The target was a DUF2218 domain-containing protein from Corynebacterium. Its binding site lay mostly across the face of several beta strands, where hydrophobic side chains sat among polar and charged ones.

Target sequence: MYGVSMSETVTSTARVRLSSPGRCGKRLAAHFAQTIDATWDSDGSKGLFKFPDATCDVIGTDGVLMFSVEGPRDGVEEAERQVATRLIHIANEDDVVVEWLRGGETVARFSRDSA

Starting minibinder, 88 residues: NRPMTQAEINAIAEMVLQVAHRMFLRVNRDSPQKVRLTREIFADPEFRERARQKVEELVRAGITSFWVLLEAVQKMTQKALKEALARA

Backbone model:
Amino acid sequence: MYGVSMSETVTSTARVRLSSPGRCGKRLAAHFAQTIDATWDSDGSKGLFKFPDATCDVIGTDGVLMFSVEGPRDGVEEAERQVATRLIHIANEDDVVVEWLRGGETVARFSRDSA
Amino acid sequence: NRPMTQAEINAIAEMVLQVAHRMFLRVNRDSPQKVRLTREIFADPEFRERARQKVEELVRAGITSFWVLLEAVQKMTQKALKEALARA
């Protein structure tokens, strides 16, 4: 990582098309808030989920939820799975795909058919 | 599969700024001066707009990898921090 020494920290991102991004973001935050510090700001359409070994930023916009997960690799991989599988469940739409990108490459992909 | 909308570009730029801010606070946590300067840099509307413009430039050039966008903003931040330290 240029100019910043974040020993063993990786960042994964996803851009997920949904019919109700704000509602899904809020429901995701409510779900994770049962076990971690997770919040949703409806006015800004954004959230922050503090997993034990990863931090997940969420921003909703028209038709899309955007995610960034950062932390040690194993923590990021766990957060990727937890966020994706729960989002697919909450959205309950056949066409929802969560594709995680890291270093410009797909590192994981979740859909209803593969879940 | 479709190009990012302006709203999506603005959202990813905001996300890049939030992540970069947190990373710089973490990396510099042992220097109260650098922490203070980092907060000032990320609060500066001119810096934030330059970073948003850089992200937009890259996205419109076809670069949608978050870590490439983040790296670009981190370079801008390091330059700003070096300049702020030189003034102190």

All structures and binding effects here were predicted computationally, and none was measured. Each round was built on the best design so far and compared with it.

Round 1 looked at p.Trp67Asn, and the prediction was enhanced binding. On binder helix 4, the tryptophan had only grazed target Gly103, while asparagine brushed target Thr11, Arg102 and Gly103. Such faint contacts did not explain the gain. The mutation was carried forward.

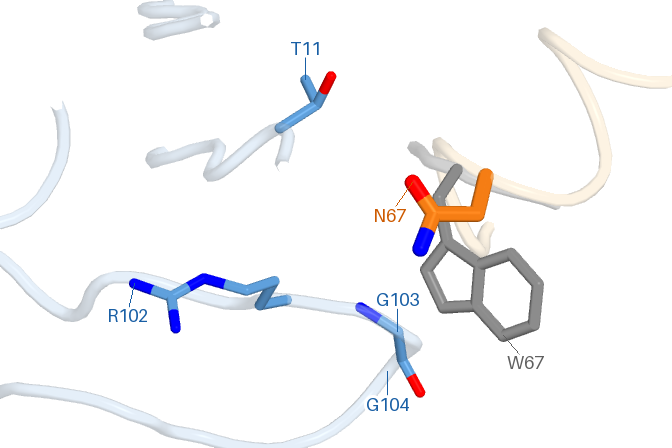
Binder p.Trp67Asn, with the old side chain in gray, the new one in orange, and target Thr11, Arg102, Gly103 and Gly104 in blue. Dashes in these pictures mark polar contacts in a single prediction; only those that persist from model to model count as bonds in the text.

The p.Val19Arg variant of round 2 was predicted to be a far stronger binder. Valine on helix 1 had hardly reached the target, whereas arginine formed salt bridges with target Asp57 and Glu70 and hydrogen-bonded to the side chain and backbone of target Ser68. A long, positive side chain probably suited this acidic patch, although binder Arg22 gave up its own bridge to Glu70. Arg19 was kept.

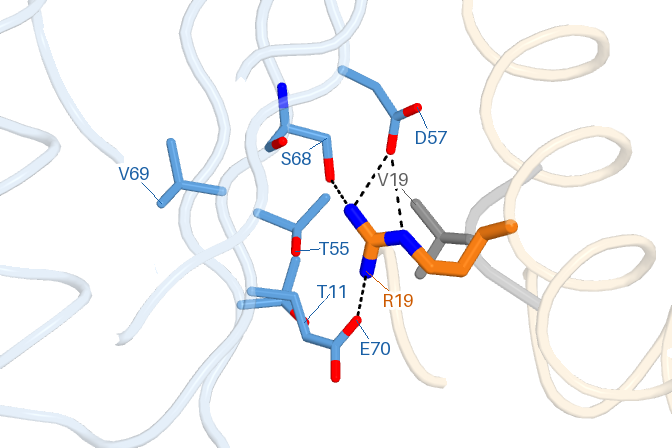
Binder p.Val19Arg with target Asp57, Ser68 and Glu70.

In round 3, p.Arg2Pro, p.Glu8Asp and p.Ala11Thr together appeared to impair predicted binding severely. Binder Arg2, in the N-terminal loop, had hydrogen-bonded to target Arg15. On helix 1, Glu8 had formed a salt bridge with that same arginine, and Ala11 had rested on target Ile59 and Met66. The variant could not be placed reliably and was dropped. The shorter aspartate may have reached its partner poorly, but its effect was not isolated.

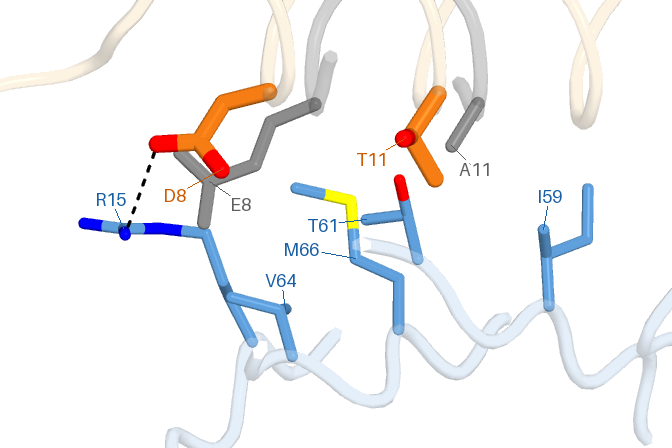
Binder p.Glu8Asp and p.Ala11Thr with target Arg15, Ile59, Val64 and Met66.

What p.Glu8Lys did to modelled binding in round 4 was reduce it sharply. Besides pairing with target Arg15, the glutamate had lain against target Val64 and Met66. Lysine presumably turned that attraction into repulsion, and no convincing complex emerged. Binder Glu8 stayed.

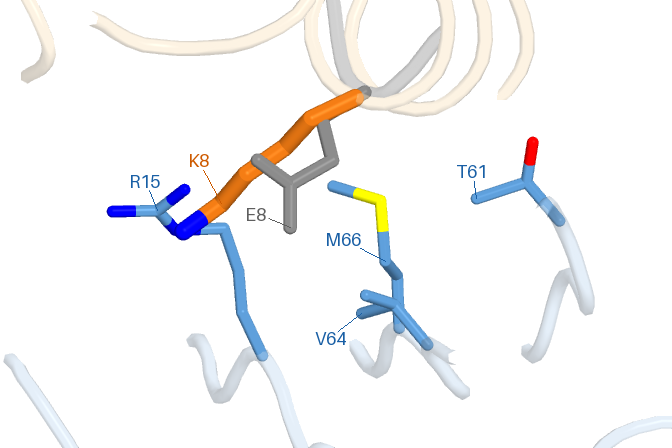
Binder p.Glu8Lys, laid onto the earlier design's pose, with target Arg15, Val64 and Met66.

Round 5 combined p.Ala11Phe, p.Met15Arg and p.Gln18Asp on helix 1, and the expected hold on the target was looser. Phenylalanine spread over much of the surface that binder Met15 had covered, including target Ile59, Met66 and Phe67. The new arginine left those residues and bridged to target Asp57, while binder Asp18 lacked even the glutamine's light contacts. The binder shifted, and its Glu14 lost a salt bridge to target Lys46. The rearrangement apparently cost more than the new contacts supplied, and the set was discarded.

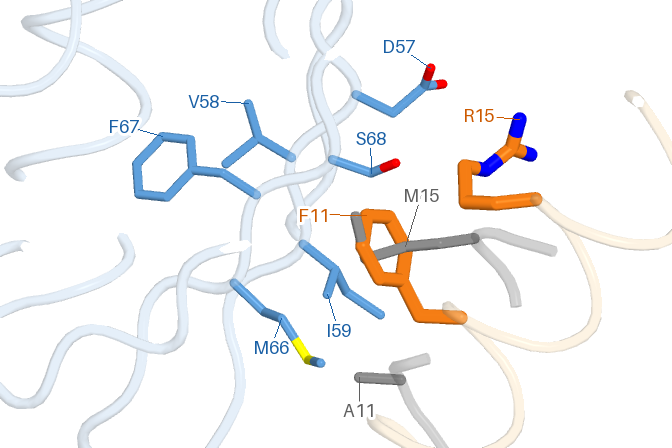
Binder p.Ala11Phe and p.Met15Arg with target Asp57, Ile59, Met66 and Ser68.

As for p.Glu8Arg, p.Arg19Glu and p.Arg22Tyr in round 6, predicted binding suffered badly. Each removed a helix 1 side chain engaged in a salt bridge: binder Glu8 with target Arg15, and binder Arg19 and Arg22 with the acidic patch. The charge reversals likely set like charges face to face, though there was no trustworthy structure to inspect. None was retained.

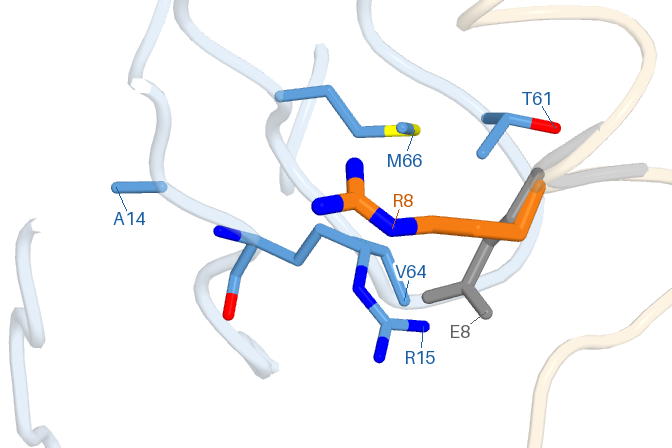
Binder p.Glu8Arg, superimposed on the earlier design's pose, with target Arg15, Thr61 and Met66.

Round 7 tried p.Ile12Phe, p.Gln18Asn and p.Arg19Val, and the computed call was enhanced binding. On helix 1, Ile12 had only skimmed target Met66, but phenylalanine settled against both Met66 and target Thr13. Binder Asn18 hydrogen-bonded to target Asp57, which the glutamine had merely brushed. Valine gave up the arginine's polar contacts and simply leaned on target Glu70, while binder Arg22 regained its bridge to Glu70 and its contact with target Thr55.

Since arginine had clearly beaten valine in round 2, the other mutations may have more than paid for its removal, but their shares could not be separated. All three went into the best design so far.

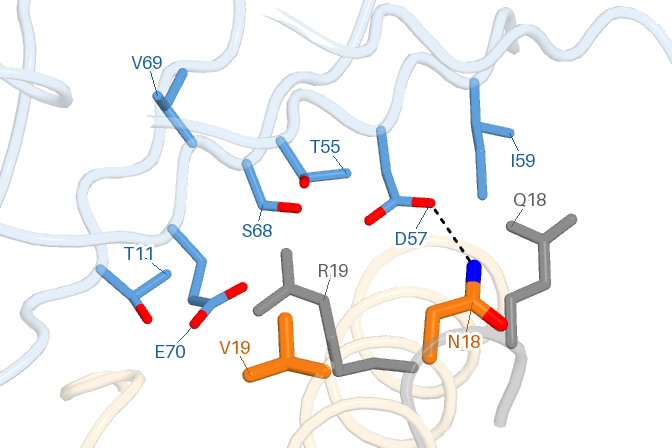
Binder p.Arg19Val and p.Gln18Asn with target Thr55, Asp57, Ser68 and Glu70.

Set against that design, the p.Met15Trp variant of round 8 was a much weaker binder in the prediction. Methionine had stretched from the middle of helix 1 across target Ile59, Met66, Phe67 and Ser68. With tryptophan, no dependable binding mode was found, perhaps because a rigid indole could not fit where a flexible chain had. The methionine remained.

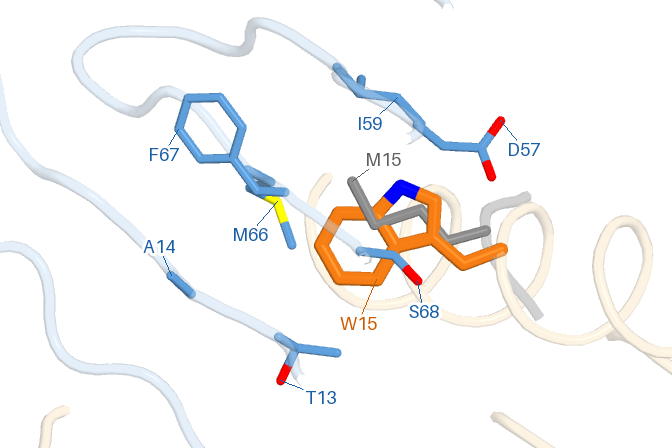
Binder p.Met15Trp with target Ile59, Met66, Phe67 and Ser68.

In round 9, p.Met15Glu, p.Val19Glu and p.Ser65Asp appeared to damage modelled binding heavily. The variant's placement was uncertain, so only the old contacts offered clues. Binder Glu15 would have brought a charge onto the hydrophobic patch, and binder Glu19 would have faced target Glu70. Ser65, in a binder loop, had scarcely met target Gly103 and Gly104, making it the less obvious suspect. The combination was set aside.

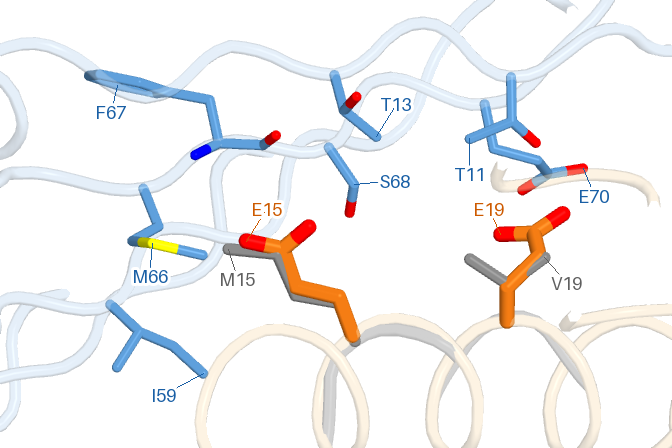
Binder p.Met15Glu and p.Val19Glu, laid onto the earlier design's pose, with target Ile59, Met66, Ser68 and Glu70.

What p.Arg2Ser did to predicted binding in round 10 was essentially nothing. The binder's loop arginine had lain against target Arg15 and Arg17, close to their positive charges. Serine shed both the packing and the likely repulsion, which may have cancelled out, and it kept the backbone hydrogen bond to target Arg15. The design retained Arg2.

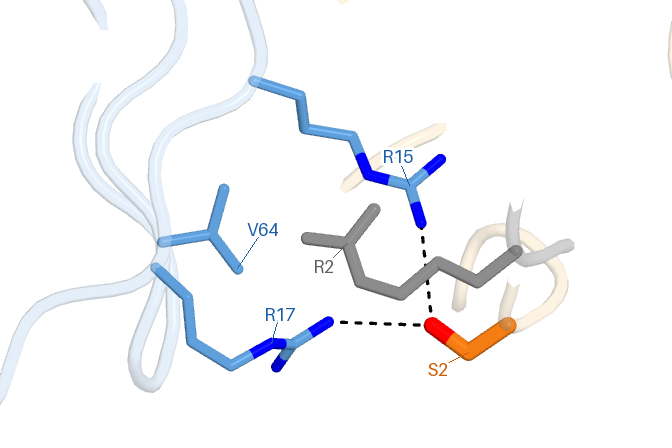
Binder p.Arg2Ser with target Arg15, Arg17 and Val64.

The change in round 11 was p.Met15Ser, and the computed grip was far looser. In place of methionine's broad contact, serine made only glancing approaches to target Asp57, Ile59 and Ser68, and binder Ala11 came away from target Met66. Taken with the tryptophan result, this suggested that the position needed a hydrophobic side chain of suitable size and shape. Serine was rejected.

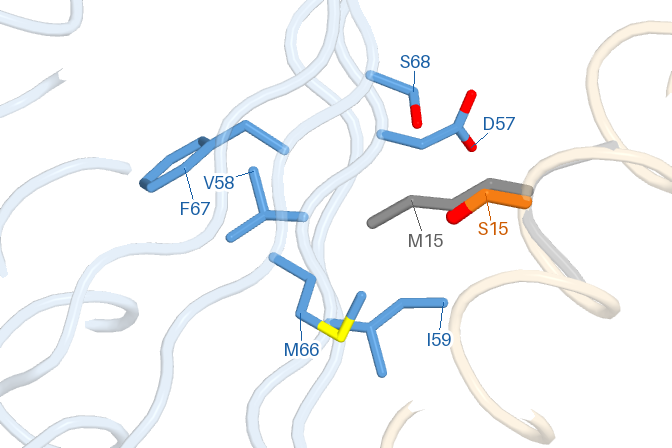
Binder p.Met15Ser with target Asp57, Ile59, Met66 and Ser68.

With p.Ala7Glu in round 12, modelled binding was unaffected. Near the start of helix 1, glutamate preserved alanine's contact with target Thr61 and added a hydrogen bond to the backbone of target Asp62. Such a bond at the rim competes with water, which may be why it bought nothing. Alanine stayed in place.

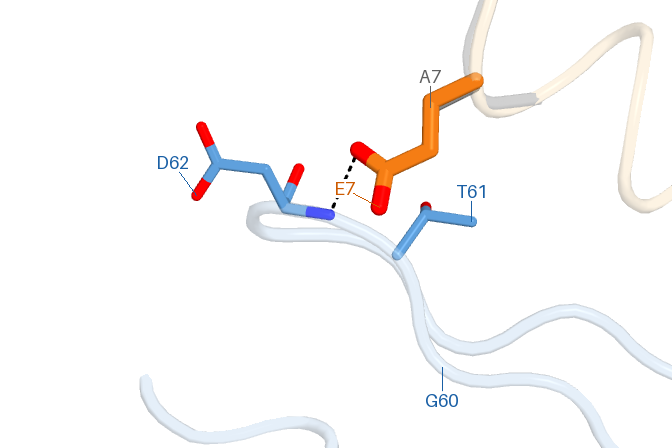
Binder p.Ala7Glu with target Gly60, Thr61 and Asp62.

Round 13 examined p.Glu8Phe, p.Phe12Tyr and p.Arg22Tyr, and the prediction was greatly reduced binding. Aromatic rings replaced the helix 1 charges that had paired with target Arg15 at one end and target Asp57 and Glu70 at the other. The binder ring lying on target Thr13 and Met66 also gained a hydroxyl. Lost salt bridges were a plausible cause, but no reliable complex was available to confirm it, and the mutations were dropped.

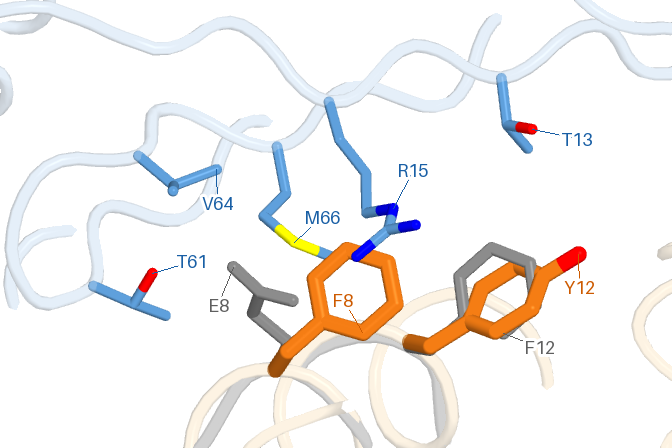
Binder p.Glu8Phe and p.Phe12Tyr, superimposed on the earlier design's pose, with target Thr13, Arg15 and Met66.

The p.Glu14Trp variant of round 14 was modelled as an equivalent binder. This helix 1 glutamate had bridged to target Lys46 and touched target Ile59, while tryptophan lay across both of those and target Asp57. Extra packing seemed to make up for the lost charge pair. With no net gain, binder Glu14 was kept.

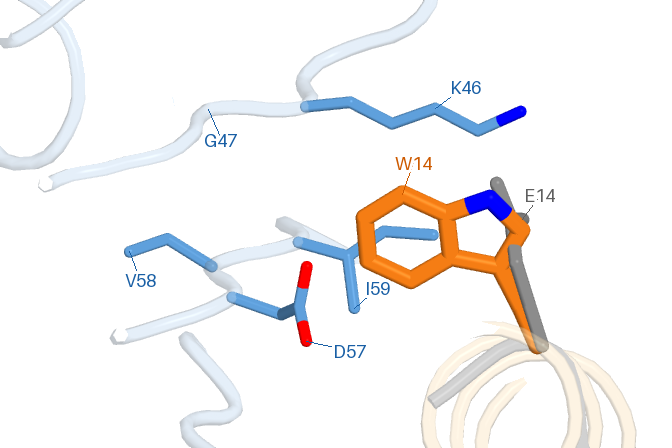
Binder p.Glu14Trp with target Lys46, Asp57 and Ile59.

In round 15, p.Arg2Pro, p.Arg22His and p.Arg26Ala appeared to weaken predicted binding drastically. On helix 1, His22 only hovered near target Asp57 and Glu70, where arginine had made salt bridges, and Ala26 lost the bridge to Glu70. In the loop, proline no longer hydrogen-bonded to target Arg15, and binder Met4, Ala7 and Ala11 each lost some packing. Both ends of the interface had deteriorated, so neither could take sole blame. The set was not carried forward.

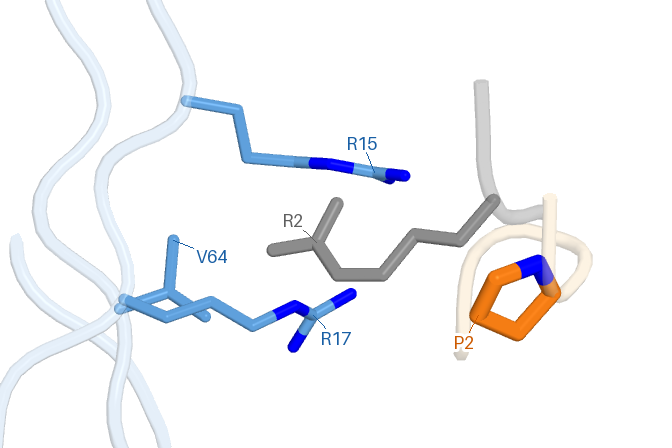
Binder p.Arg2Pro with target Arg15, Arg17 and Val64.

As for p.Phe66Tyr in round 16, computed binding suffered. The helix 4 ring still sat on target Thr11 and Thr13, and it now hydrogen-bonded to target Ser68, while binder Asn18 lost its packing against target Asp57. Stripping water from the hydroxyl may have cost more than the bond returned, although the contacts alone did not settle that. Phenylalanine was retained.

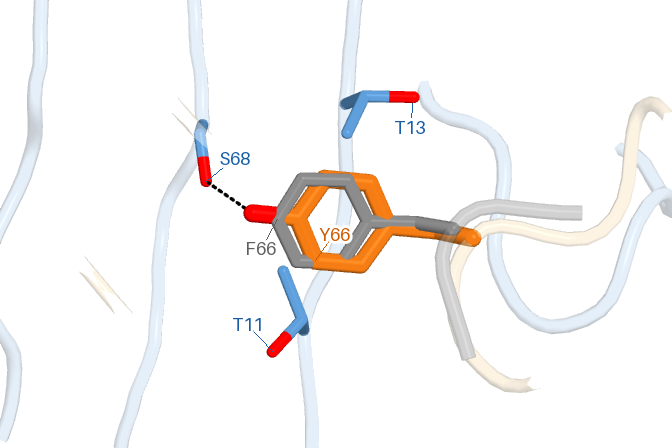
Binder p.Phe66Tyr with target Thr11, Thr13 and Ser68.

The best design overall came from round 7. It differed from the start by p.Ile12Phe, p.Gln18Asn and p.Trp67Asn, with position 19 back at valine. Its interface was modelled with confidence, and it was predicted to bind far better than the starting design.

Final sequence: NRPMTQAEINAFAEMVLNVAHRMFLRVNRDSPQKVRLTREIFADPEFRERARQKVEELVRAGITSFNVLLEAVQKMTQKALKEALARA

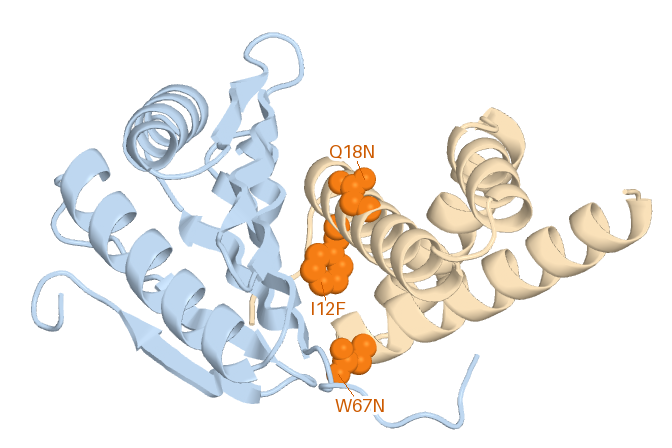
The whole final complex, with the target in pale blue, the binder in pale orange, and side chains that differ from the start as orange spheres.

The predictions favored a binder helix with a hydrophobic middle and complementary charges at either end. In the middle, that meant a flexible Met15 over target Ile59, Met66 and Phe67, accompanied in the best design by a small Ala11 and an aromatic Phe12. At one end, binder Glu8 paired with target Arg15. At the other, binder Arg22 and Arg26 met the acidic patch of target Asp57 and Glu70. Arginine at binder position 19 helped there on its own, while a hydrogen-bonding Asn18 was tested only in combination. On helix 4, phenylalanine was preferred to tyrosine at 66, and asparagine to tryptophan at 67.

Binder positions 2, 7 and 14 tolerated the single mutations tried. The clearest things to avoid were a positive charge at 8 and a much bulkier or a small polar residue at 15. On the less direct evidence of combined mutations, the predictions also disfavored an acid at 15 or 19 and the loss of the arginines at 22 and 26.